# Side-chain changes in a nanobody against a HEAT repeat protein

An aspartate at the end of a helix anchors the binding site on this HEAT repeat domain-containing protein from a Clostridiaceae bacterium. Hydrophobic side chains and an arginine precede it, and an acidic loop follows.

Target sequence: MFRITTEKIEKWKSKNNVDKILKAMNYKDSSIRLAAIKAAGTMKNEQLLNTLILFLRDDPDPTIRLNAAEALGKMGVARSQDHLAYVGENDTDEKVREKAMEATKEIIAKKMQTEE

Starting nanobody (VHH): DVQLVESGGGVVQPGGSLRLSCVASGYTSGISSMGWYRQAPGKEREKVAHILSLGFIHYADSAKGRFTISRDESKNTVYLQMNSLRPEDTAAYYCRAFNLDLMRDYWGQGTLVTVSS

Predicted starting complex, target first:
């Protein structure tokens, strides 16, 4: 039986295997997708960043949007800040709005630390 | 700029099917995702399905197993095949495109779907 497990996601994260993490982010099992989203937040990579922003802005599942916001805050890349701020004001789901605002503040705080 | 034109809406009996189309024109090379939203009278607009430029597809729970989003090879046209339609699927359906680099949303005019006997 060939399937993605959370153990595989942790291994791919530790090896910086972006392609495998991307495939897991599109997996049918939602717990696997969420684990991959969390892993992507620890792996500074342009394609993962872009995919997380698209999940934040476009995914019909508010749980996915919420976890994308959290992952983007953890990743801390300035380019996601305006997307998170927009979602913090405009998302239909209250928990997604709150998480996006929290992630925005997290990125701003990290930016101030590195610029000092 | 980007223009989106929807078609395929109409009136159908419960259990019926409709196929919505969305044709994008203009500066389409920067489109990062396309998808479908719907809004029933008196309700908030909700996401139904999306497809990313990488081919990733996700559905809202209300659409899973009944609706299928697809894209032709040109990436200029997106479809929503809606099967086993129910009265609660009655809504205006809107196509949305998103350009990630420009942080720009584009919306179609909407196409009405009515499911009633």

All structures, and all gains or losses in binding, are computed rather than measured. Each step modifies the baseline, the best design so far. Numbering is sequential along each chain, without an antibody scheme, and residues belong to the binder unless assigned to the target.

## Step 1: F98→L

Predicted affinity following F98→L decreases sharply from that of the starting design. In CDR3, F98 rests against target L54, R57 and H83. The leucine variant cannot be placed reliably, suggesting that this space needs the broad aromatic ring.

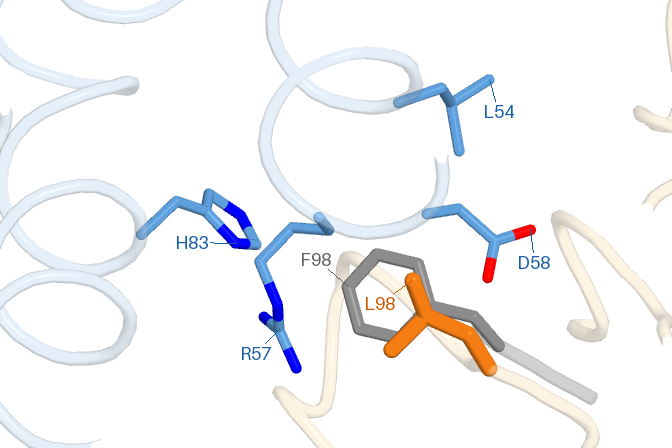
F98→L near target L54, R57 and H83, with the old side chain gray, the new orange and target residues blue. In every panel, a dashed line is a polar contact in that particular model; the text goes by what most predictions agree on, which may be fewer bonds.

## Step 2: H58→N

H58→N gives a better predicted binder, which becomes the baseline. The CDR2 histidine lies against target R33, F55, D59 and P60. Asparagine keeps only target D59 but forms a hydrogen bond to it, apparently worth more than the wider contact.

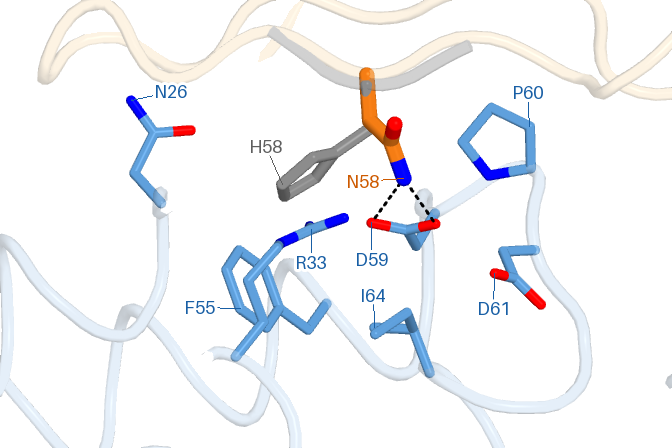
H58→N near target R33, F55, D59 and P60.

## Step 3: S32→F and F56→T

The S32→F and F56→T substitutions greatly reduce modelled affinity. S32 touches target L54, while F56 spans target L22, N26, T51 and F55. No dependable complex emerges, and either crowding at 32 or removal of the ring at 56 could be responsible.

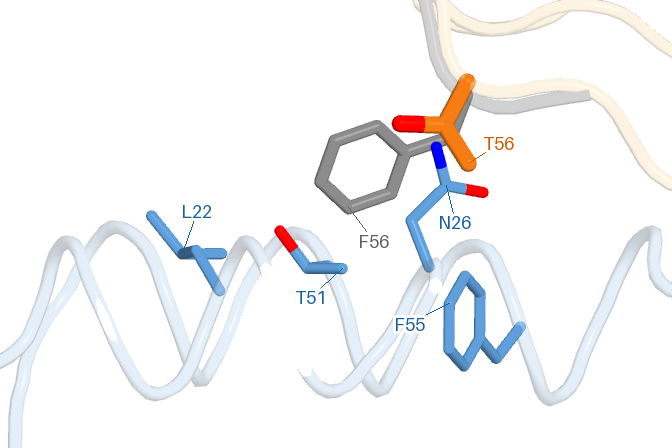
F56→T, overlaid on the earlier pose, near target L22, N26, T51 and F55.

## Step 4: N58→Y and F98→L

Following N58→Y and F98→L, computed affinity falls far below the baseline. Both the amide bonded to target D59 and the ring against target L54 are replaced, and the binding mode becomes uncertain. F98→L was damaging alone, so tyrosine's share is unknown.

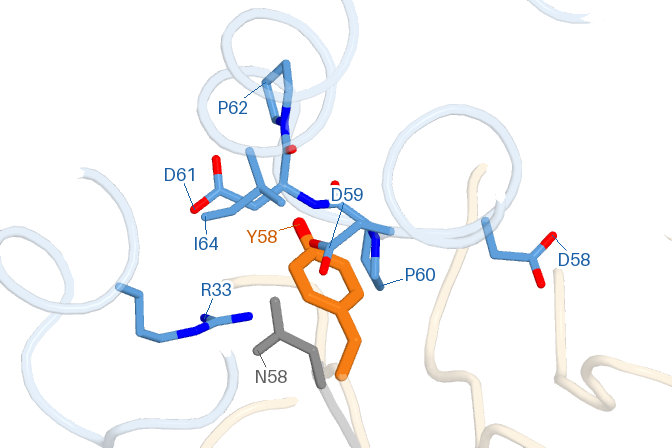
N58→Y, overlaid on the earlier pose, near target R33, D59 and P60.

## Step 5: S33→K and H50→R

S33→K with H50→R yields a far worse predicted binder. S33 hydrogen-bonds to target D58, and H50 to its backbone. Positive charges might seem suited to this acidic patch, yet no convincing arrangement results, perhaps because the longer side chains lack room.

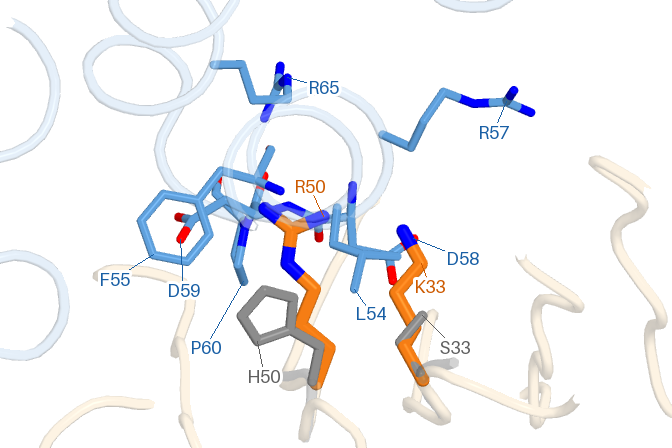
S33→K and H50→R, overlaid on the earlier pose, near target D58, D59 and P60.

## Step 6: H50→D

The H50→D substitution reduces predicted affinity. Histidine's hydrogen bond and its packing along target D58, D59 and P60 give way to a carboxylate near target D58, where repulsion is likely. N58 also loses target D59, and new hydrogen bonds from K47 and L100 apparently fail to compensate.

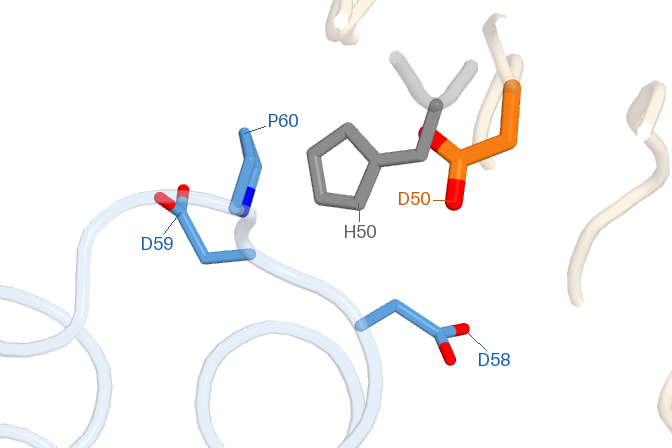
H50→D near target D58, D59 and P60.

## Step 7: S32→D and D101→E

Modelled affinity increases following S32→D and D101→E, and both are carried forward. Position 32 in CDR1 still touches target L54, while position 101 in CDR3 loses a marginal contact with target R79. These contacts do not explain the gain.

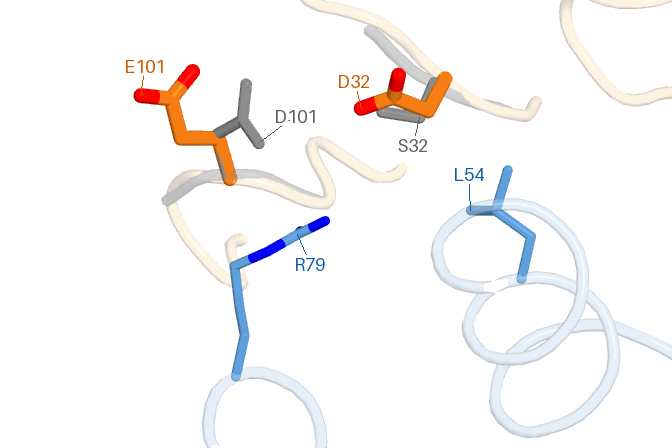
S32→D and D101→E near target L54 and R79.

## Step 8: I57→T and Y59→M

I57→T with Y59→M produces a better computed binder and a new baseline. Both CDR2 positions are peripheral: 57 now grazes target R33 as well as N26, and 59 still skims target P60. N58 gains packing against that proline, which may help, but neither change can be credited separately.

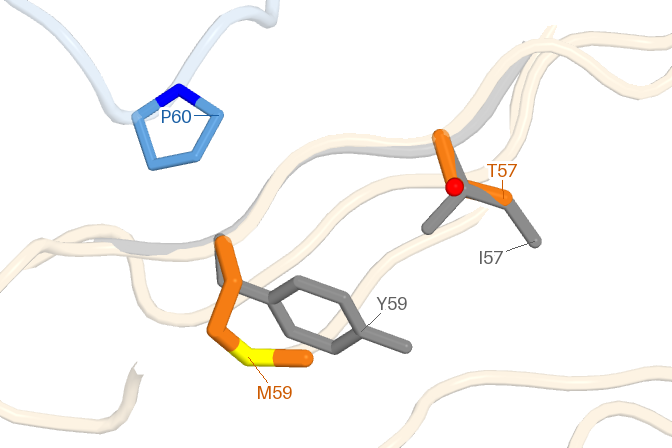
I57→T and Y59→M near target P60.

## Step 9: L52→N

The L52→N substitution lowers expected affinity. The CDR2 leucine covers target L54 and F55, which asparagine scarcely reaches, and K47 loses its hydrogen bond to the target R57 backbone. A polar amide probably matches this hydrophobic patch poorly.

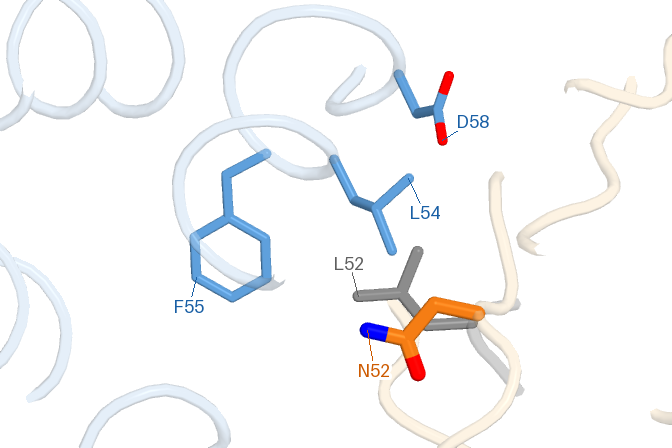
L52→N near target L54 and F55.

## Step 10: L52→H and L100→K

Predicted affinity drops steeply following L52→H and L100→K. L52 meets target L54 and F55, and L100 lies against target N50, I53 and L54. The variant has no trustworthy placement, plausibly because burying polar or charged groups on this largely nonpolar surface is costly.

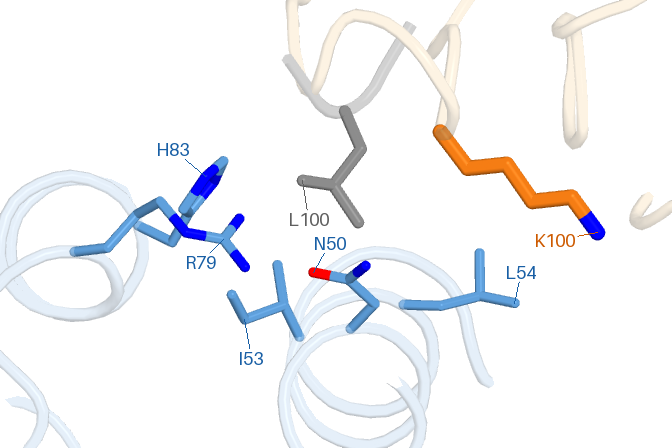
L100→K near target N50, I53 and L54.

## Step 11: H50→Y

H50→Y makes a better predicted binder and joins the baseline. The CDR2 histidine by now hydrogen-bonds to target D59 and lines target D58, D59 and P60. Tyrosine preserves these interactions and adds a hydrogen bond to target R33. That added reach seems to outweigh K47 losing its bond to the target R57 backbone and lying near the like charge of target R65.

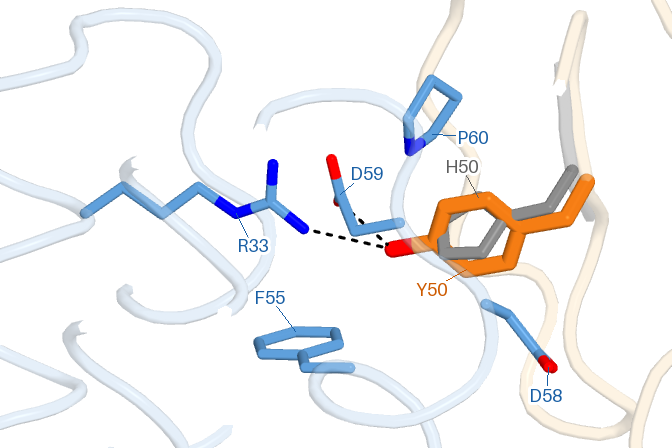
H50→Y near target R33, D58, D59 and P60.

## Step 12: N58→H

The N58→H reversion reduces computed affinity. Histidine forms hydrogen bonds to target N26 and R33 but gives up target D59, while Y50 loses its own bond to target R33. The two rings may compete for that arginine.

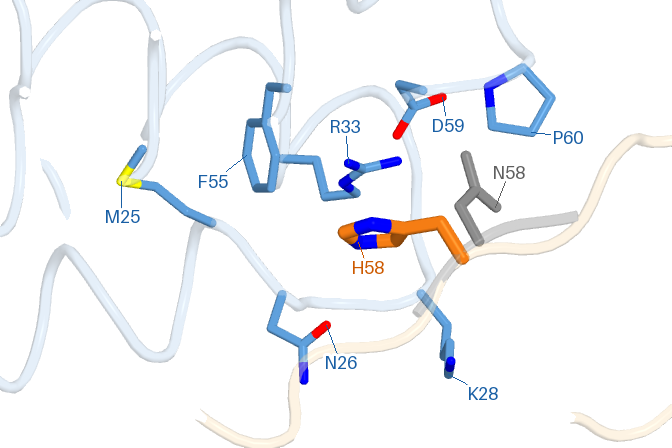
N58→H near target N26, R33 and D59.

## Step 13: N58→Y and L100→S

Following N58→Y and L100→S, modelled affinity decreases greatly. The changes remove the amide bonded to target D59 and the leucine covering target N50, I53 and L54. Either loss could matter, and no reliable structure is available to distinguish them.

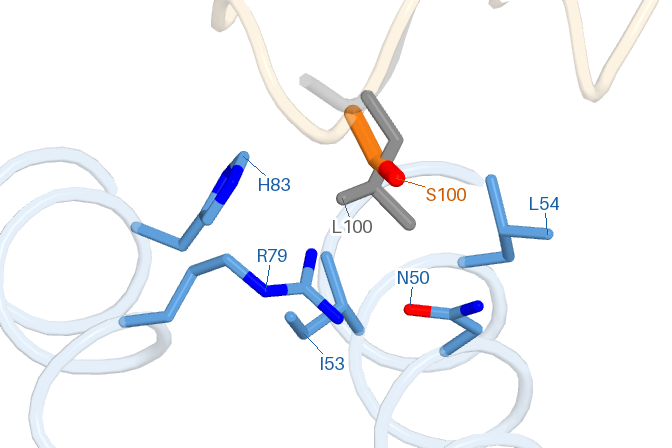
L100→S near target N50, I53 and L54.

## Step 14: D32→S and R96→T

D32→S with R96→T gives a worse predicted binder. Position 32 retains target L54, but threonine in CDR3 loses the salt bridge to target D58. That bridge may outweigh the proximity of R96 to the positive target R57, although the reversion at 32 could also contribute.

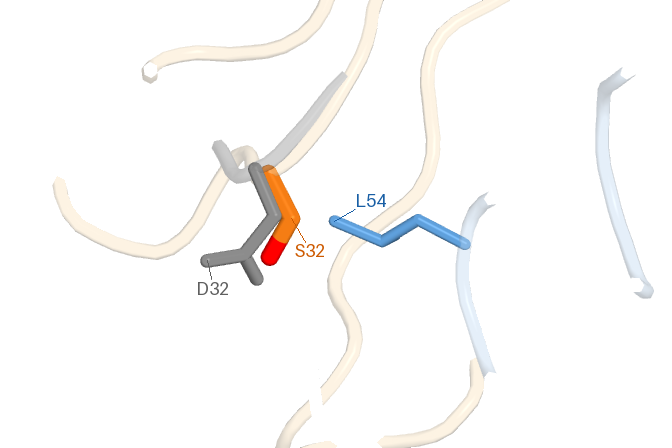
D32→S near target L54.

## Step 15: Y50→I

The Y50→I substitution weakens predicted binding. Isoleucine still sits against target D58, D59 and P60 but cannot hydrogen-bond to target R33 or D59. Although N58 picks up the arginine, packing alone appears insufficient at position 50.

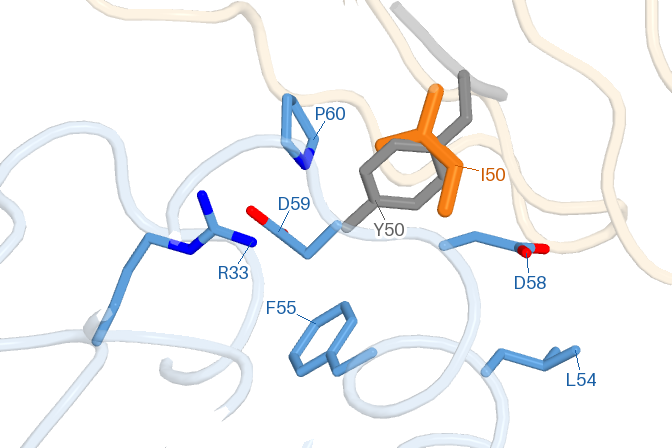
Y50→I near target R33, D58, D59 and P60.

## Step 16: T57→Q and M103→G

Computed affinity decreases following T57→Q and M103→G. Position 57 remains at the fringe of target N26. Glycine forfeits methionine's packing against target D82, H83 and Y86, while L52 and F98 lose target F55 and H83, respectively. The CDR3 change is the likelier cause, though it is not isolated.

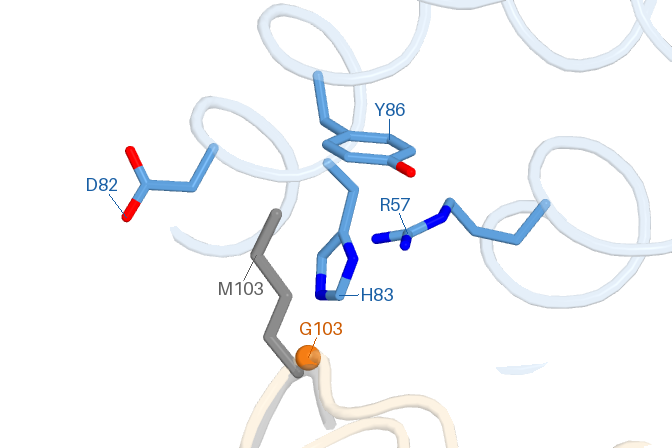
M103→G near target D82, H83 and Y86.

## Step 17: T57→L

T57→L brings essentially no change in predicted binding, and the baseline keeps threonine. Either side chain only brushes target N26, consistent with a tolerant edge position.

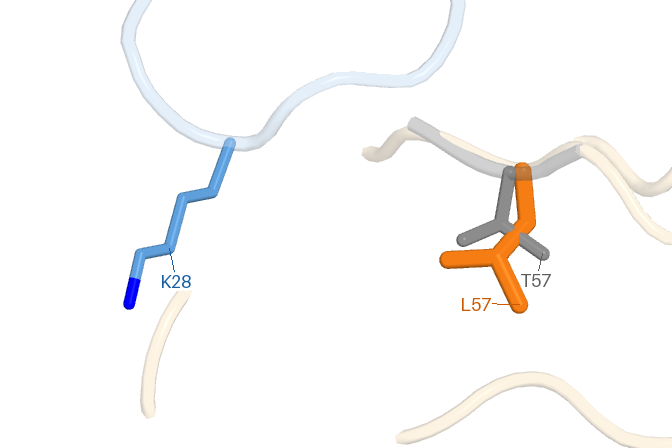
T57→L near target K28.

## Step 18: N58→Y and F98→L

The N58→Y and F98→L substitutions greatly reduce expected affinity on this baseline too. Without the amide at target D59 and the ring against target L54, R57 and H83, the complex is again poorly defined. The intervening gains do not rescue the pair.

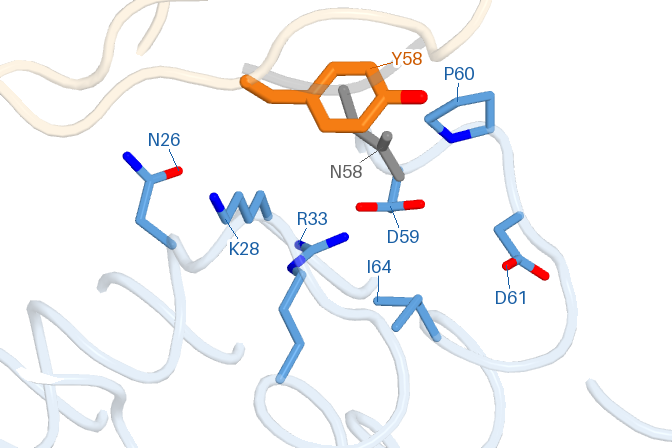
N58→Y near target R33, D59 and P60.

## The design with S32→D, H50→Y, I57→T, H58→N, Y59→M and D101→E

The best design, reached in step 11, has a confidently modelled interface and is predicted to bind far better than the start.

Final sequence: DVQLVESGGGVVQPGGSLRLSCVASGYTSGIDSMGWYRQAPGKEREKVAYILSLGFTNMADSAKGRFTISRDESKNTVYLQMNSLRPEDTAAYYCRAFNLELMRDYWGQGTLVTVSS

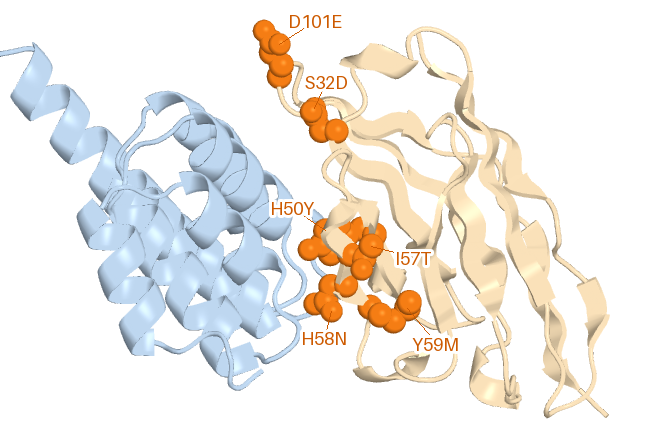
The final complex, with the target pale blue, the binder pale orange and side chains differing from the start as orange spheres.

## What the target asks of a binder

Along the target's helices, the predictions favor substantial hydrophobic side chains. Single changes support an aromatic ring at 98, against target L54, R57 and H83, and leucine at 52, over target L54 and F55. F56, L100 and M103 also appear worth keeping, though the evidence comes from paired changes.

At the acidic loop, the predictions favor well-placed hydrogen bonds: Y50 linking target R33 and D59, and N58 engaging the same aspartate. Nearby, S33 and R96 hold target D58, and the untested D105 pairs with target R57. Positions 32, 57, 59 and 101 improve the prediction in pairs without a clear structural reason, and 57 accepts threonine or leucine.

The changes to avoid are those that shrink the hydrophobic contacts or make them polar, place an acidic or purely aliphatic residue at 50, or restore histidine at 58. Introducing long cationic side chains at 33 and 50 together is also disfavored, despite their complementary charge.